Nanobody variants against a putative DNA methylase

The target is a putative bacterial DNA methylase, possibly a single domain of it: MYFLPYNRSLKEFSRELRNHSTLSEILLWNKLKAKNFRGYSFNRQKPLGNYIVDFYCKKLGLVIEVDGDSHVHPEAVLKDNVRQKVLEDLGLEFFRIPDAEIKRQMLEVLDSLNRLIDKLEEEKGLDKTNFV

The starting nanobody, numbered sequentially along its chain, is: EVQLVESGGGVVQPGRSLRLSCAASGFDITFYYMHWVRQAPGKGLEWIGNIIYYGFTYYNPSLKSLVTISRDDSTNTLYLQMNSLRAEDTAIYYCARSNGLLSGGGKVYWGKGTLVTVSS

A model of the two together, with the target as the first chain:
């Protein structure tokens, strides 16, 4: 469930979500954990404000999300989603990846993430890092 | 500024093919989900499909055999190829930029649209 009860500790809910991670989330986490991706520290299932995000890097201001299938119905096109808009208004950058791409195209996903990190390093004036 | 400008619309006979273009400026299309969406007269928006980051495409299942989405990274241009056009394909065609599913959140930037009329 995406919705968080108002009176519940986000830390406890975040732990519960980590215990039920999907295969794609696990596969991506194995690439990001322990500063393995360009030396950046990522958190998984991170509470940010009133929301929990799949992966977060504070230094980059970057949120990474694994999405289910991307099939879209016309009614769904008109839906407004407040969560990402709120977080983007706080200056966070989003990188969203279809679940299937992590399972089948991990190298391409990581190449795209590398390009995004290069862009963010330049925009934020950070020291450039190497792809590892 | 983010701008999306569609072109290539017009009147076309049934059974013919048509390619639409979406010229993007102010951003690199390879960092975003790029979509095609259409609106027939008196109807709601219909999602056609998208192309993501490294070029993988997703399509509305009802249209997948009739359309192809591609892009040219060097000209920052998105394309929609439509084949075997029918009267019901008459619509205004829009390109859109998002960061994820259109229903999934985030800011969506829309083009002005290009009219396609399929008429015998």

All structures and binding effects here are a prediction model's presumably reasonable guesses, not measurements.

1. Q: In the binder's CDR2, Y53 contacts target F95 and hydrogen-bonds to the R96 backbone, while Y58 touches target S70 and P98 and hydrogen-bonds to E101. In CDR3, S103 meets target A76. What follows from Y to F at positions 53 and 58, plus S to H at position 103? A: Predicted affinity falls sharply, and no reliable pose emerges. Losing the tyrosine hydroxyls may cost hydrogen bonds, but the mutations cannot be judged separately.

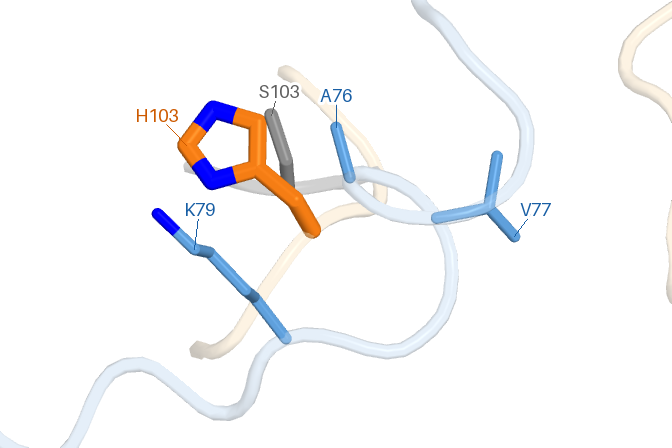
S to H at position 103, overlaid on the earlier pose, with the old side chain gray, the new orange, and target A76, V77 and K79 blue. In every panel, a dashed line is a polar contact in that particular model; only those that persist from model to model count as bonds in the text.

2. Q: F31 in CDR1 rests against the target helix at R115, L116 and K119. What does F to W at position 31 do? A: It is predicted to destabilize the complex greatly. The pose becomes uncertain; perhaps the indole is too bulky for this patch.

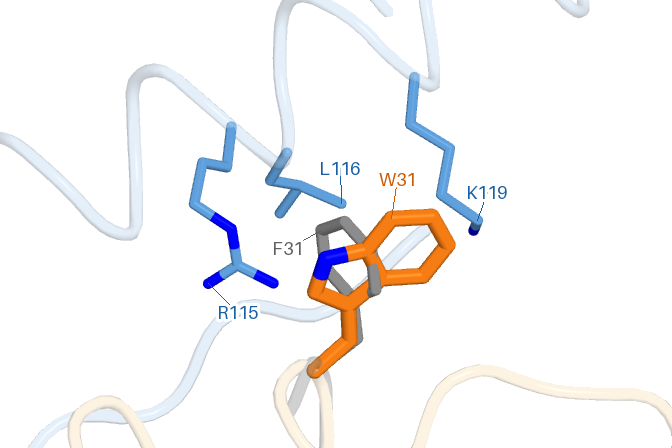
F to W at position 31, overlaid on the earlier pose, near target R115, L116 and K119.

3. Q: N99 in CDR3 hydrogen-bonds to the target's F94 backbone and, through its own backbone, to Q84. How does N to E at position 99 fare? A: The predicted effect is strongly negative, with no dependable pose. A carboxylate may be repelled by target E88 and E93.

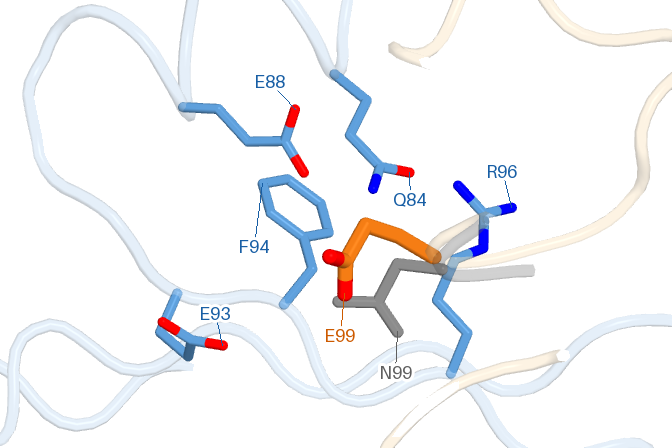
N to E at position 99, overlaid on the earlier pose, near target E88, E93 and F94.

4. Q: Binder Y54 hydrogen-bonds to target E101 and covers Q105, E108 and V109. In CDR3, L102 touches target V77, and G105 grazes target N81 and Q84. What about Y to T at position 54, L to Y at position 102 and G to N at position 105? A: Predicted affinity decreases, and the placement is unclear. Losing the ring at 54 is one possible cause among several.

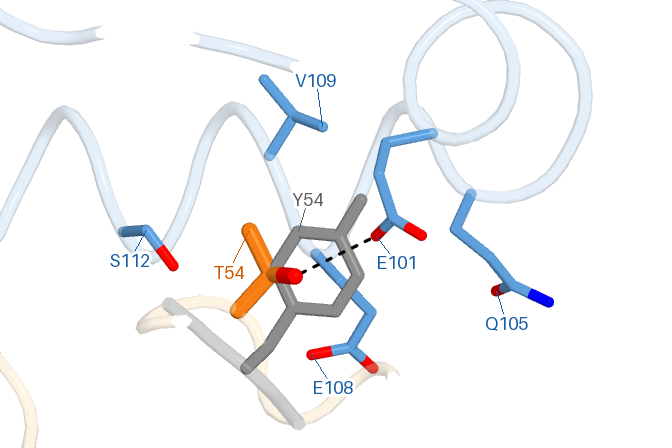
Y to T at position 54, near target E101, Q105, E108 and V109.

5. Q: The backbone of G104 in CDR3 hydrogen-bonds to target R96. What happens with G to S at position 104? A: Predicted affinity rises, and this candidate becomes the current lead. Serine lies against R96 in place of that bond, which may outweigh the packing lost by binder N99 on target F94 and binder L101 on target S70.

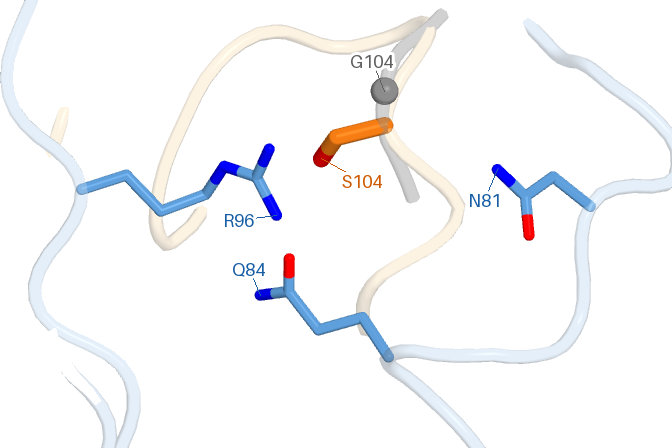
G to S at position 104, near target N81, Q84 and R96.

6. Q: Binder S103 now only brushes target A76, K79 and N81. How does S to Y at position 103 compare? A: Predicted affinity falls steeply, leaving no trustworthy pose. A ring may crowd this spot, which would also fit the histidine in candidate 1.

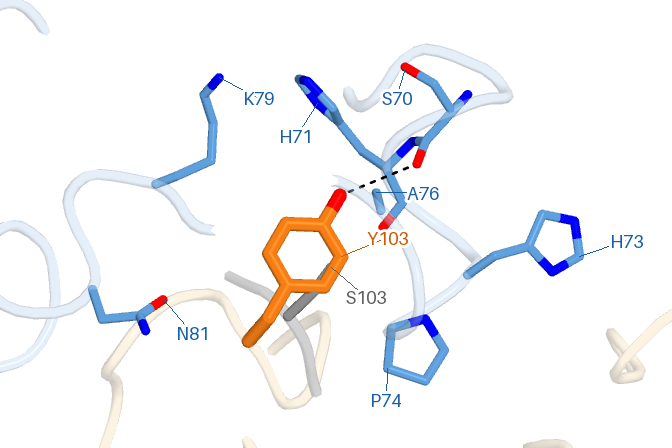
S to Y at position 103, near target A76, K79 and N81.

7. Q: G106 in CDR3 skims target Q84, K85 and E88. What comes of G to A at position 106? A: The predicted effect is large and negative. No clear pose remains to explain it, but the loop may need glycine's flexibility or its close approach to the helix.

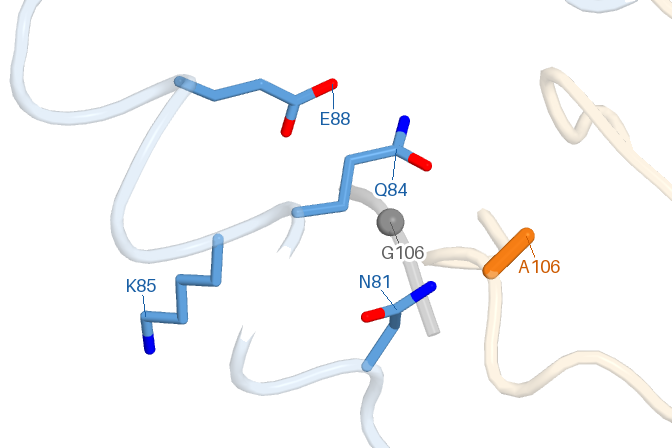
G to A at position 106, near target Q84, K85 and E88.

8. Q: Binder F31 still contacts target R115, L116 and K119. What about F to L at position 31? A: Predicted affinity is essentially unchanged, so the current lead stays. Leucine keeps R115 and K119, and binder Y32 gains a hydrogen bond to K119, while binder Y54 loses its hold on target E101 and Q105. Gains and losses may cancel.

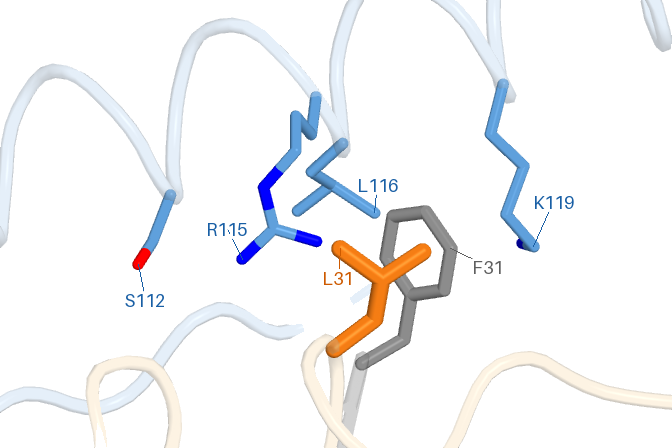
F to L at position 31, near target R115, L116 and K119.

9. Q: Binder G106 lightly touches target Q84, K85 and the acidic E88. What does G to R at position 106 do? A: It is predicted to destabilize the complex severely, and the pose is unresolved. As with alanine, any side chain here may be hard to accommodate, even with a complementary charge.

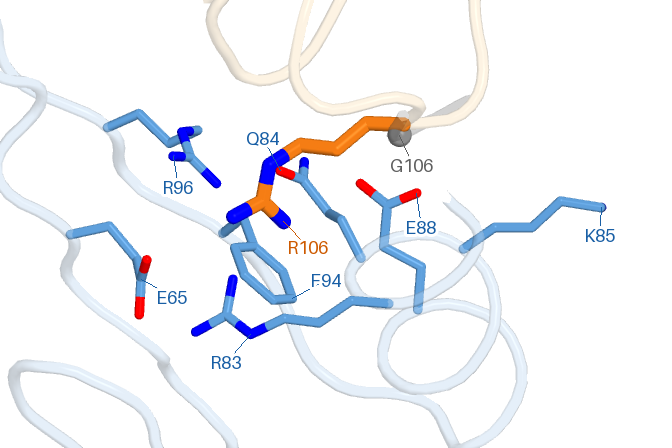
G to R at position 106, overlaid on the earlier pose, near target Q84, K85 and E88.

10. Q: Binder F31 sits on the target's R115 patch, binder Y54 hydrogen-bonds to target E101, and binder S104 meets target R96. What follows from F to L at position 31, Y to F at position 54 and S to Y at position 104? A: Predicted affinity increases, and all three enter the current lead. L31 and F54 preserve the packing, though the hydroxyl's bond to E101 goes. Y104 spans target D67 and R96, and binder Y32 bonds to target K119. The broader contact at 104 may help, but it is not tested alone.

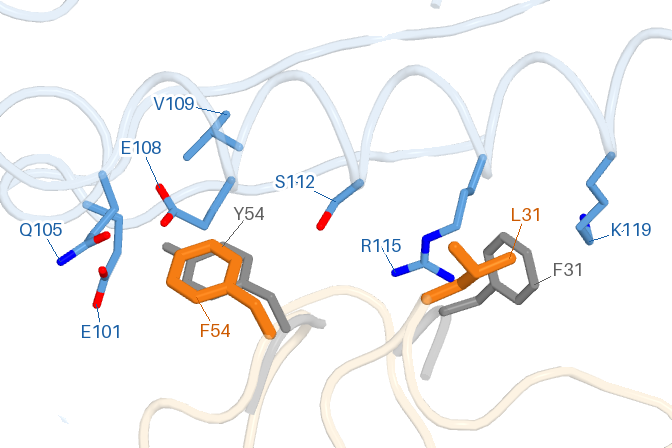
Y to F at position 54 and F to L at position 31, near target E101, V109, R115 and K119.

11. Q: Binder N99 now hydrogen-bonds to target Q84, E93 and the F94 backbone. How does N to P at position 99 fare? A: Predicted affinity decreases drastically, with no settled pose. Proline lacks an amide hydrogen and constrains the loop, so it probably disrupts the backbone bond to Q84.

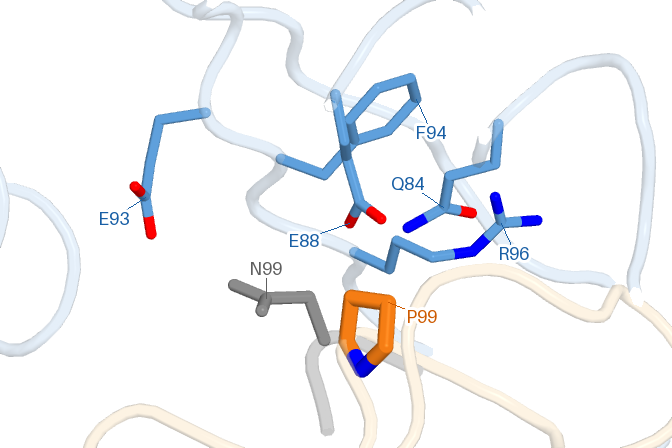
N to P at position 99, near target Q84, E93 and F94.

12. Q: In CDR2, F56 leans on target E101 and Q105, while binder Y59 makes no lasting contact. Binder G106 grazes the target helix around K85. What about F to L at position 56, Y to N at position 59 and G to Y at position 106? A: The predicted effect is strongly negative, and the pose is doubtful. Earlier results make position 106 the likeliest cause, though the others may contribute.

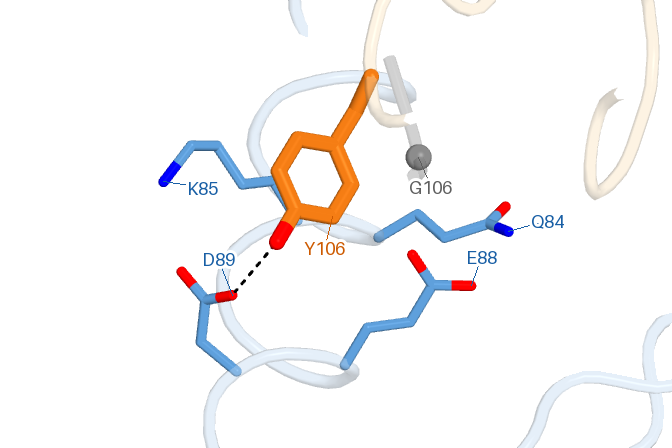
G to Y at position 106, near target Q84, K85, E88 and D89.

13. Q: With binder F56 still against target E101 and Q105, what does F to A at position 56 do? A: It is predicted to stabilize the complex and joins the current lead. Alanine scarcely reaches E101. Binder Y33 and Y53 gain packing on target R96 and I97 respectively, while binder L31 leaves target L116. Removing the ring may let the binder settle against the target strand.

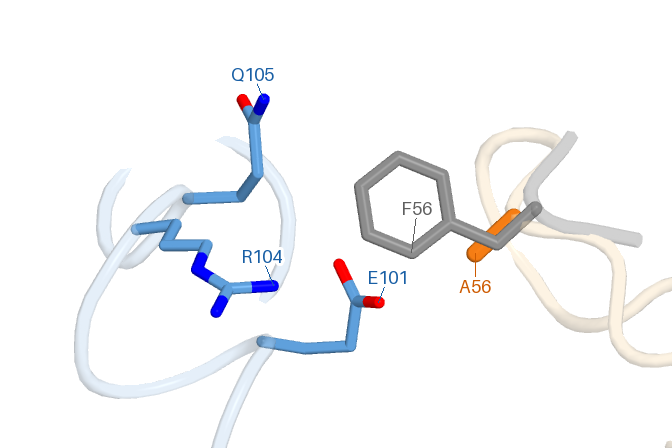
F to A at position 56, near target E101, R104 and Q105.

14. Q: Binder N99 retains its bonds to target Q84, E93 and F94. What happens with N to V at position 99? A: Predicted affinity holds about level, and the current lead keeps asparagine. Valine preserves the backbone bond to Q84 and lies along target F94, F95 and R96, apparently trading side-chain hydrogen bonds for packing.

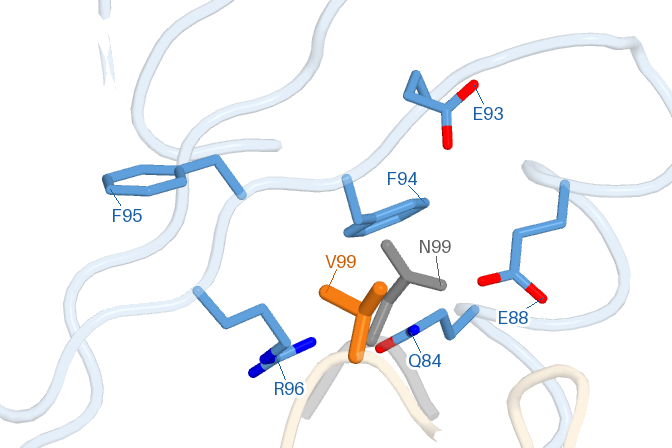
N to V at position 99, near target Q84, F94, F95 and R96.

15. Q: Binder D28 forms a salt bridge with target R115, binder Y33 bonds to the target's R96 backbone, and binder Y104 covers R96 and bonds to target D67. What about D to E at position 28, Y to W at position 33 and Y to D at position 104? A: The predicted effect is roughly neutral, and none is kept. E28 loses the salt bridge, W33 adds target P98, and D104 pairs with R96 but approaches the like-charged D67. These changes may offset one another.

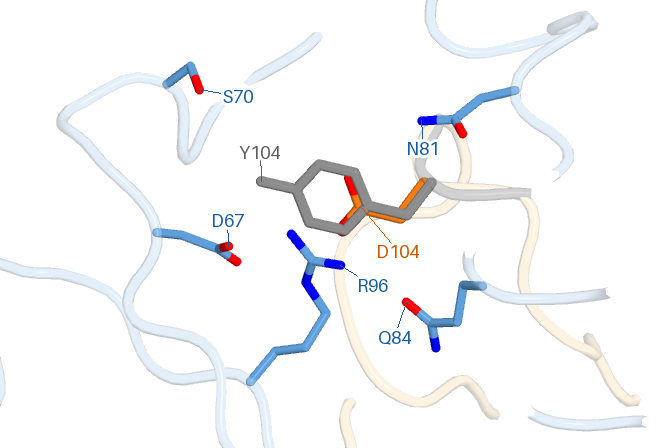
Y to D at position 104, near target D67 and R96.

16. Q: Binder L31 rests on target R115 and K119. How does L to T at position 31 compare? A: Predicted affinity falls. Threonine hardly reaches R115, and binder Y32 loses its bond to K119. It is probably too short and polar to cover the aliphatic stems of these target residues.

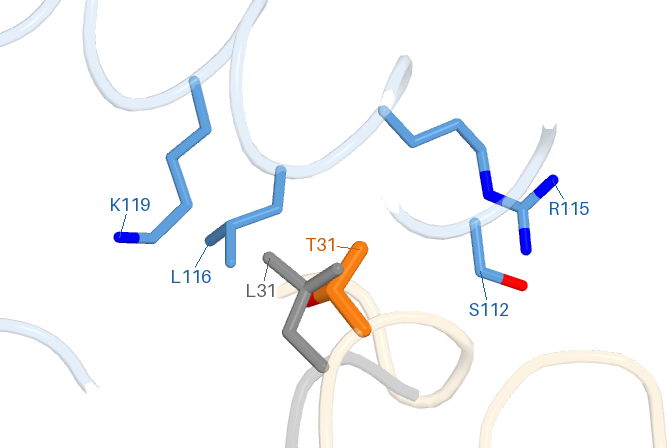
L to T at position 31, near target R115, L116 and K119.

The best design overall is candidate 13, which carries L31, F54, A56 and Y104 and has a predicted affinity far above the start: EVQLVESGGGVVQPGRSLRLSCAASGFDITLYYMHWVRQAPGKGLEWIGNIIYFGATYYNPSLKSLVTISRDDSTNTLYLQMNSLRAEDTAIYYCARSNGLLSYGGKVYWGKGTLVTVSS

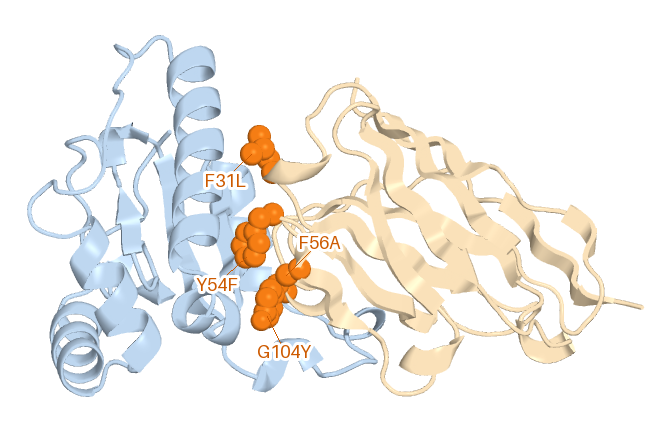
The final complex, with the target pale blue, the binder pale orange, and side chains that differ from the start as orange spheres.

The predictions favor a binder that grips the target strand around R96, using aromatic Y33 and Y53 for packing and backbone hydrogen bonds. They also favor a side chain at binder position 104 that reaches R96, and asparagine or valine at 99, preserving the backbone bond to target Q84. Nearby, leucine or phenylalanine at binder position 31 suits target R115 and K119, a ring at 54 covers target E108 and V109, and binder Y58 bonds to target E101. Small residues are preferred at binder positions 56 and 103, and glycine at 106. The predictions argue against tryptophan or threonine at 31, glutamate or proline at 99, tyrosine at 103, and every side chain tried at 106.